Edits to a minibinder for a DUF1850 domain-containing protein

The target was the DUF1850 domain-containing protein of Halalkalibacter oceani.

Target sequence: MKGRLFIVLLCLTACADSGEMTLVVQHQENYEIYKEVQHLKAGDTFSLMWVHSVEHTPWRETYQLTDDGELELIETAFQSFGAGVPHQKGEMTVEHGEVIVRNLDERIDALRWIHSHHVGFELMVDGEPVFQAEDLPHFEKIEIRALPN

Starting binder sequence: SEFTKKQKLIIENLEAALKKLRDELGIINEEEFKELVKVVKKLAKEGKEIDEIFIVLAKLAKEKYEKRTGIKLSDDELRSIISVLHYEMYRGAQ

All structures and effects described here came from computed predictions, and none was measured.

The first mutant put phenylalanine in place of the binder's Ser83, a helix 4 residue that only grazed the target's His52, Trp59, Gln79 and Phe81. It was less likely to bind, by the model, than the parent sequence (the best design so far, kept unless a mutant surpassed it). The ring packed against the target's His52, Trp59 and Phe78, but the binder's Glu77 and Arg91 lost packing contacts, so its bulk may have shifted the helix.

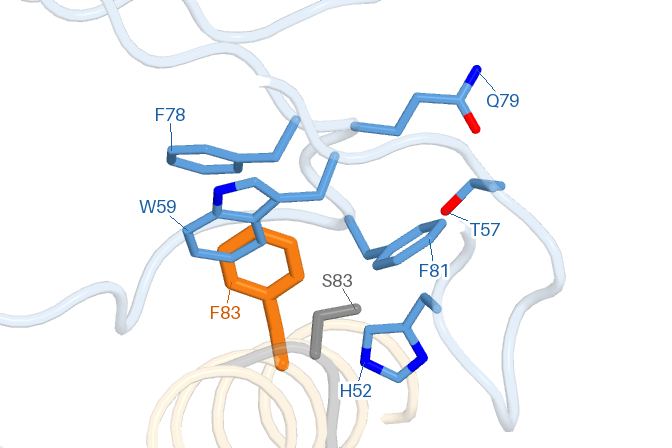
Phenylalanine in place of Ser83 near the target's His52, Trp59 and Phe78, with the old side chain gray, the new one orange and target residues blue. These views use one predicted model apiece and draw its polar contacts as dashes; some don't hold up in repeat predictions, and the text doesn't count them.

The next mutant had aspartate in place of both Asn13 in helix 1 and Phe54 in helix 3, which had rested on the target's Ile114 and Val54, respectively. The pair was computed to be strongly unfavorable. No reliable complex emerged. Charges beside nonpolar side chains probably cost hydration without finding partners, though either edit could have been responsible.

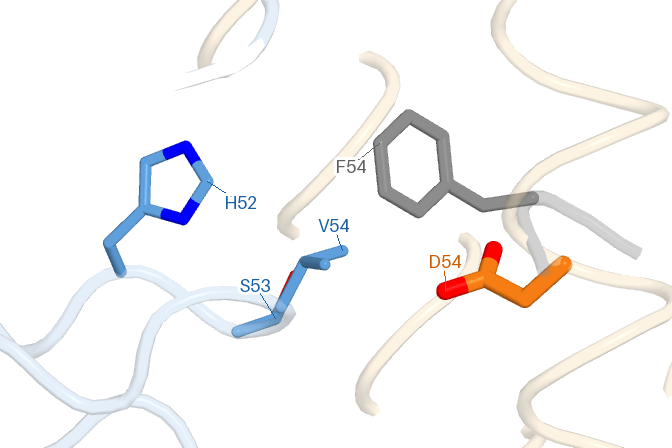
Aspartate in place of Phe54, with the target's His52, Ser53 and Val54.

Methionine in place of Lys20, which had no lasting target contact, came with histidine in place of Tyr90. That helix 4 tyrosine had made a backbone hydrogen bond with the target's Ile114 and packed against Ile114, Ser116, Val119 and Phe121. By the model, this mutant was far less likely to bind, and its position on the target was uncertain. The smaller, more polar ring was the likelier cause, but the edits were not separated.

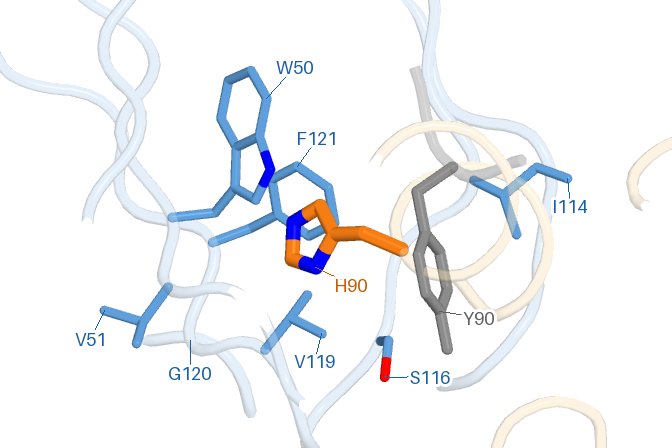
Histidine in place of Tyr90, laid onto the parent's pose, with the target's Ile114, Ser116, Val119 and Phe121.

Arginine was tried in place of the binder's terminal Gln94, which had hydrogen-bonded to the target's Gln28 and lain against Arg112, Trp113 and Ile114. The edit was computed to be unfavorable. Arg94 found no stable partner, and the binder's Glu77 and Arg91 lost some packing. Giving up the glutamine's contacts probably accounted for the decline.

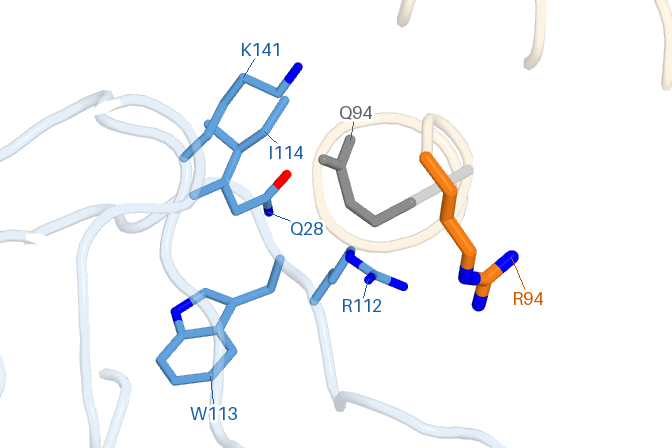
Arginine in place of Gln94, with the target's Gln28, Arg112, Trp113 and Ile114.

Tryptophan in place of the same Gln94 was combined with methionine in place of Arg79, a helix 4 residue that had packed on the target's Glu55 and Phe81 and formed a salt bridge with Glu55. The model rated this mutant less likely to bind. Met79 kept only the packing on Glu55, and Trp94 merely brushed the target. Both sites had surrendered polar bonds, and either loss may have mattered.

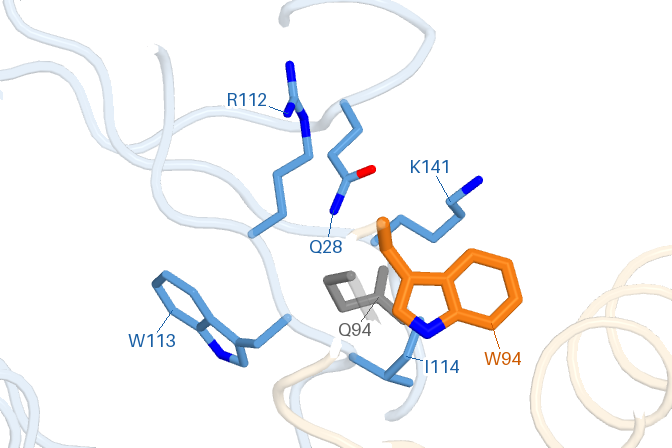
Tryptophan in place of Gln94, with the target's Gln28, Arg112 and Lys141.

In helix 3, one mutant had proline in place of Ile50, which had touched the target's Phe139, and valine in place of Ala61, which had no regular target contact. Together the edits were computed to be strongly favorable, and this mutant became the parent sequence. Pro50 still packed on Phe139, while Val61 stayed out of the interface. The binder's Asp51 and Met89 gained packing on the target's Val54 and Phe139, respectively, as its Phe54 and Glu77 lost contacts. The helices may have settled differently, but neither edit could be credited alone.

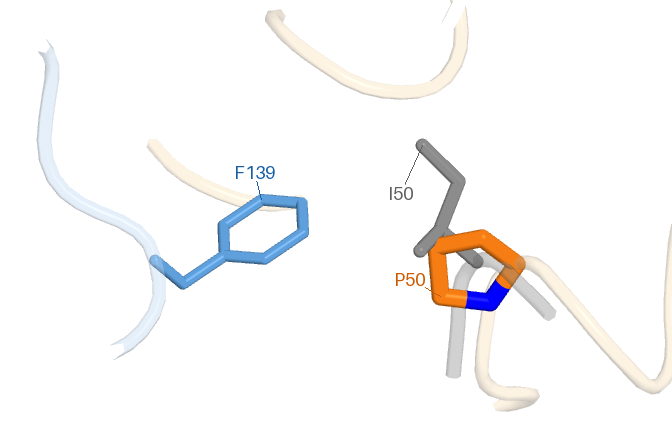
Proline in place of Ile50, with the target's Phe139.

Aspartate was then put in place of Tyr90, still seated against the target's Ile114, Ser116, Val119 and Phe121. The mutant was much less likely to bind, by the model, which could not place it with confidence. A short, charged side chain presumably could not stand in for an aromatic ring on this largely nonpolar patch.

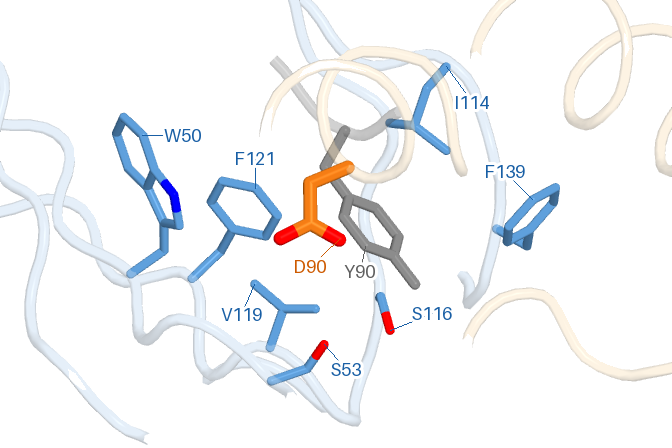
Aspartate in place of Tyr90, laid onto the parent's pose, with the target's Ile114, Val119 and Phe121.

Another mutant carried arginine in place of Ser83, by now hydrogen-bonded to the target's His52, and phenylalanine in place of His86. The histidine had packed on the target's His52, Ser53 and Val119 and hydrogen-bonded to both the side chain and backbone of Ser53. The combination was computed to be unfavorable. Arg83 made a salt bridge with the target's Glu55 and reached Trp59, Gln79 and Phe81, while Phe86 packed on Trp50, His52 and Val119. These gains apparently did not repay the lost hydrogen bonds.

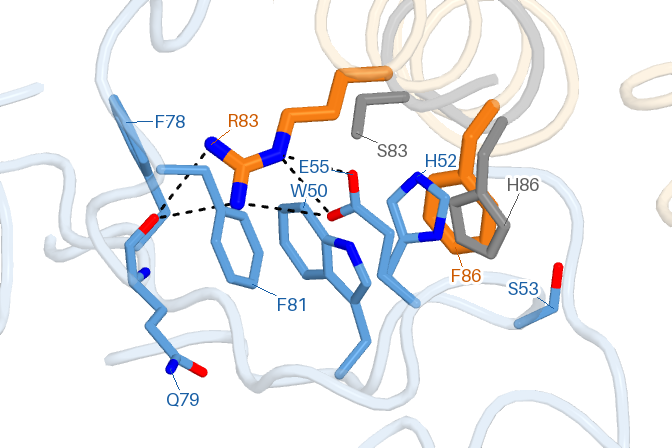
Phenylalanine in place of His86 and arginine in place of Ser83, with the target's Trp50, His52, Ser53 and Glu55.

Asparagine in place of Leu9, which had packed from helix 1 on the target's Ile114 and Phe139, accompanied glutamine in place of Arg91. From helix 4, that arginine had formed a salt bridge with the target's Glu61, hydrogen-bonded to Tyr63 and the Arg112 backbone, and packed on Trp50 and Leu111. The computed effect was strongly unfavorable. No dependable arrangement was found, perhaps because a nonpolar contact and a charged anchor were removed at once.

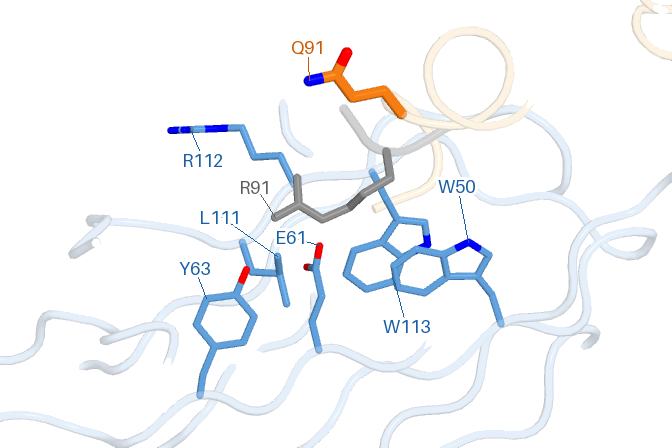
Glutamine in place of Arg91, laid onto the parent's pose, with the target's Trp50, Glu61, Tyr63 and Arg112.

Glutamate was tried in place of Lys6, a helix 1 residue lying against the target's Phe139. By the model, the mutant was more likely to bind, and it became the parent sequence. Glu6 packed on the same ring. Farther away, the binder's Ser83 gained a hydrogen bond to the target's Phe81 backbone and packing on Gly82, and its Val84 packed on the target's Val85. The local contacts did not explain why reversing the charge helped.

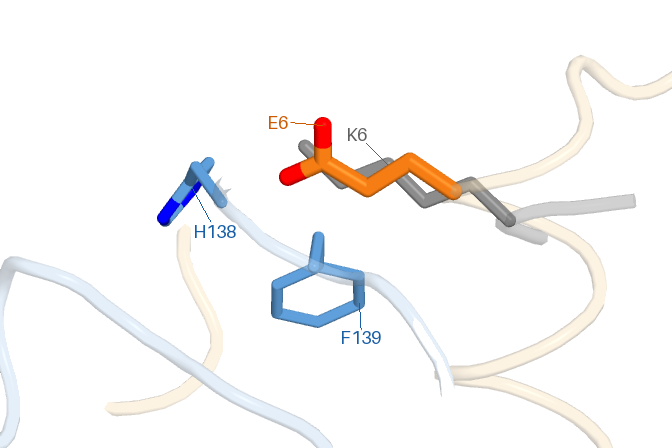
Glutamate in place of Lys6, with the target's His138 and Phe139.

Arginine in place of Gln94 was tested again, now that the glutamine only skimmed the target's Gln28, Arg112 and Lys141. The edit was computed to be about neutral and was not kept. Arg94 lightly touched the target's Glu106 and Arg112. Unlike the starting design, this parent probably had little to lose there.

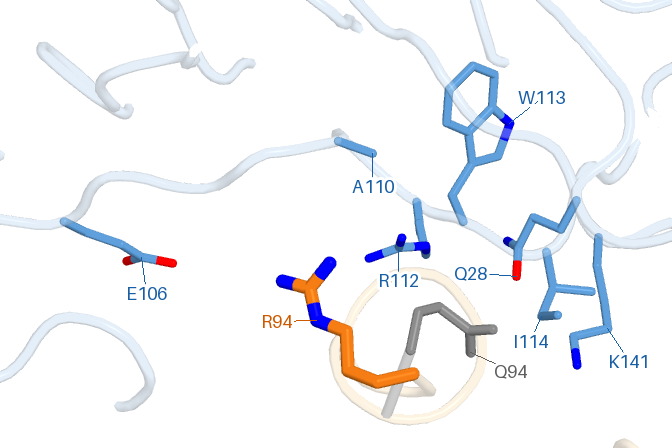
Arginine in place of Gln94, with the target's Gln28, Glu106 and Arg112.

Glutamine was next put in place of both Arg79, which packed on the target's Glu55 and Phe81, and Arg91, which still engaged Trp50, Glu61, Tyr63 and Arg112. The model made this mutant far less likely to bind. Gln79 hardly reached the target. Gln91 kept Trp50 and a hydrogen bond to Glu61, but not the salt bridge or the bonds to Tyr63 and Arg112, and the binder's Ser83 lost its hydrogen bonds. Arginine's length and charge seemed important at one or both sites.

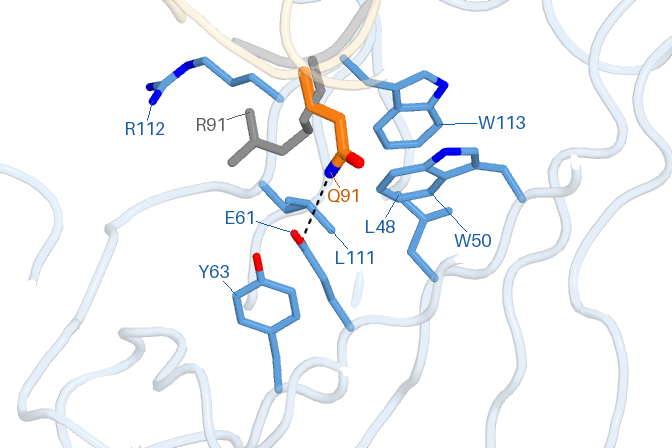
Glutamine in place of Arg91, with the target's Trp50, Glu61, Tyr63 and Arg112.

Valine in place of Arg79, again the partner of the target's Glu55 and Phe81, was paired with isoleucine in place of the binder's Ser80, which had hydrogen-bonded to the target's Gly82 backbone. These edits were computed to be highly unfavorable. Val79 packed on the target's Glu55 and Gly82, and Ile80 on Gly82 and Val85, but the binder's Asp76 and Ser83 lost their contacts with Phe81. Branched nonpolar groups probably suited this loop poorly because they could not bond to its backbone.

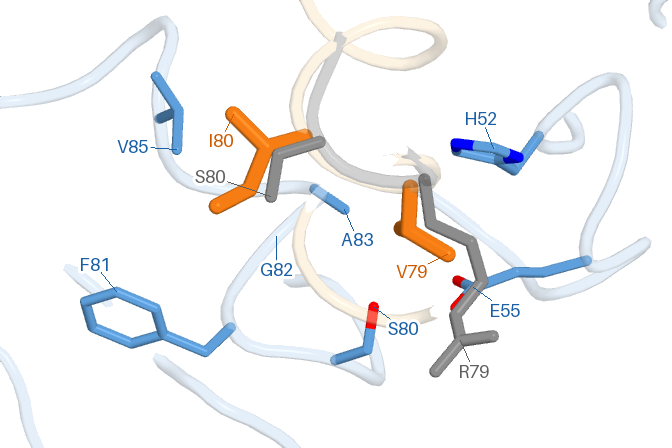
Valine in place of Arg79 and isoleucine in place of Ser80, with the target's Glu55, Phe81, Gly82 and Val85.

A further helix 4 mutant had phenylalanine in place of both Val84, which touched the target's Val85, and Met89, which touched Phe139. It was about as likely to bind as the parent sequence, by the model, and was set aside. Phe84 made no persistent contact, whereas Phe89 packed on the target's Ile114 and Phe139. A gain may have offset a loss, or both sites may have been tolerant.

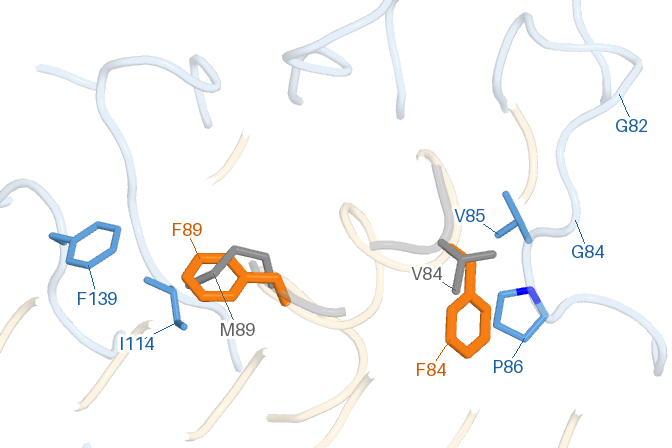
Phenylalanine in place of Met89 and Val84, with the target's Val85, Ile114 and Phe139.

Phenylalanine in place of Val84, the neighbor of the target's Val85, was also tried alone. The computed effect was essentially neutral, and the parent sequence stayed. This time the ring packed on Val85, and the binder's Arg79 regained its salt bridge with the target's Glu55. The result suggested that position 84 had room to spare and that Phe89 had also mattered little.

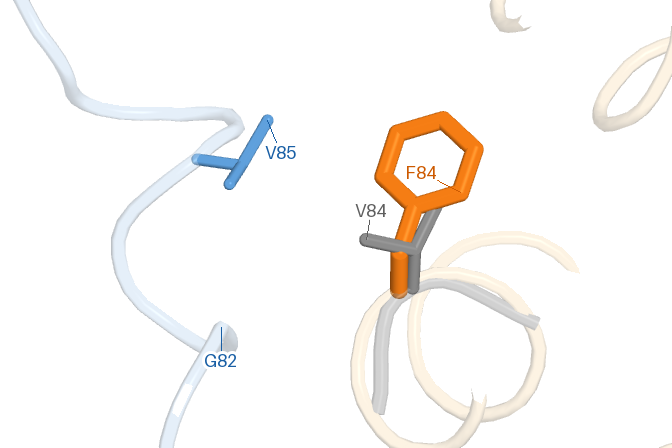
Phenylalanine in place of Val84, with the target's Gly82 and Val85.

Histidine in place of Tyr90 returned as a single edit, at the contact with the target's Ile114, Ser116, Val119 and Phe121. The mutant was far less likely to bind, by the model. His90 kept the backbone bond with Ile114, added another hydrogen bond to that backbone, and packed only on Phe121. As with aspartate, the likely deficit was the broad packing of the tyrosine ring.

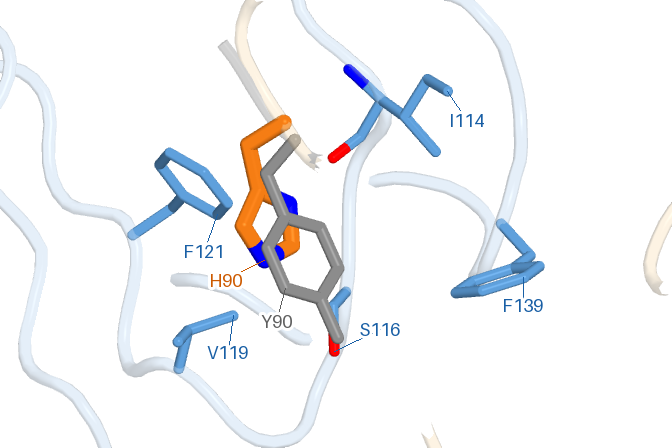
Histidine in place of Tyr90, with the target's Ile114, Ser116, Val119 and Phe121.

Arginine was put in place of Pro50, which sat against the target's Phe139. The edit was computed to be strongly unfavorable. Arg50 still touched Phe139 and also packed on the target's Ile114 and hydrogen-bonded to its backbone, but the binder's Ile82 and Ser83 lost contacts. The long side chain may have displaced helix 4.

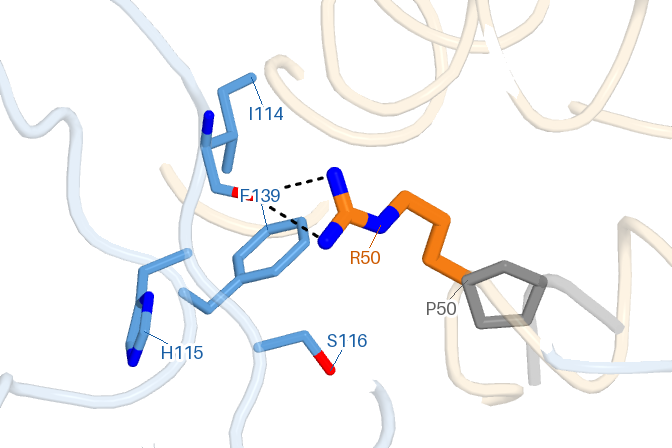
Arginine in place of Pro50, with the target's Ile114 and Phe139.

Methionine in place of Ile82, which packed from helix 4 on the target's Val54, came with phenylalanine in place of His86, the hydrogen-bond partner of the target's Ser53. By the model, binding was much less likely. Met82 only grazed the target's Glu55, and Phe86 again packed on Trp50, His52 and Val119 without bonding to Ser53. The binder's Ser83 also lost its hydrogen bonds. Both Phe86 mutants thus pointed to a need for a polar ring, although neither isolated it.

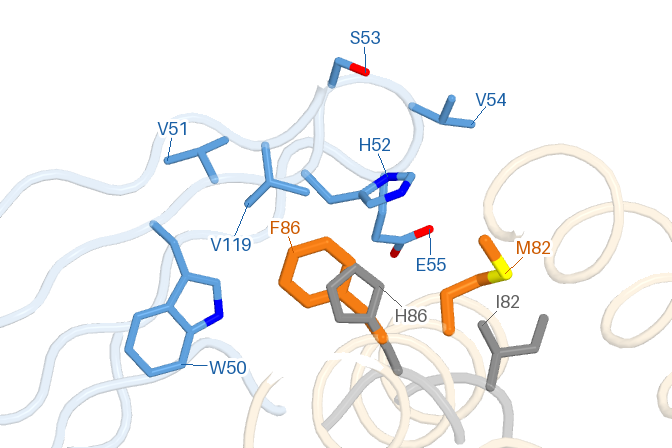
Phenylalanine in place of His86 and methionine in place of Ile82, with the target's His52, Ser53, Val54 and Glu55.

The best design overall had glutamate in place of Lys6, proline in place of Ile50 and valine in place of Ala61. It was far more likely to bind than the starting design, by the model, and its interface was predicted with confidence.

Final binder sequence: SEFTKEQKLIIENLEAALKKLRDELGIINEEEFKELVKVVKKLAKEGKEPDEIFIVLAKLVKEKYEKRTGIKLSDDELRSIISVLHYEMYRGAQ

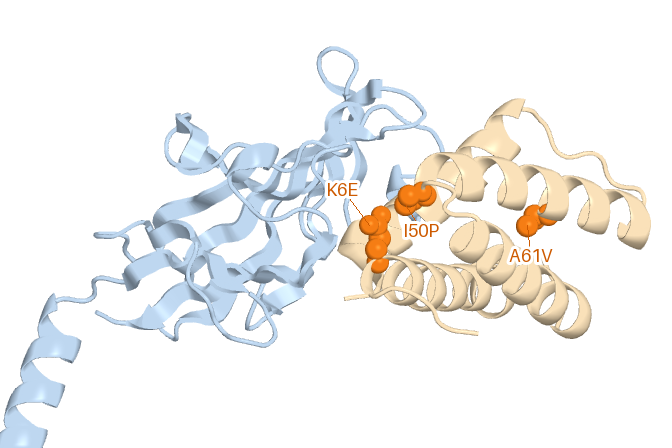
The whole final complex, with the target pale blue, the binder pale orange and the side chains that differ from the start as orange spheres.

The predictions favored an interface carried by binder helix 4. The clearest preference was for Tyr90 on the target's Ile114, Val119 and Phe121, where smaller polar or charged residues fared badly. Mutants with paired edits also supported a long, positive Arg91 at the target's Glu61 and Tyr63, a hydrogen-bonding His86 at Ser53, and Arg79 along Glu55 and Phe81. Small hydroxyl side chains at binder positions 80 and 83 suited the backbone of the target's Phe81 and Gly82. The binder's Tyr87, never varied, lay on the target's Trp50 and Trp59 and bonded to Glu61.

Around the target's Phe139, the predictions favored nonpolar packing from the binder's Leu9, Ile10, Met89 and a compact Pro50 (introduced with Val61), along with glutamate over lysine at position 6. Binder positions 84, 89 and, in the final design, 94 appeared tolerant. The predictions argued against bulk at 83, arginine at 50, charge on the nonpolar patches, and trading fitted hydrogen bonds for extra packing.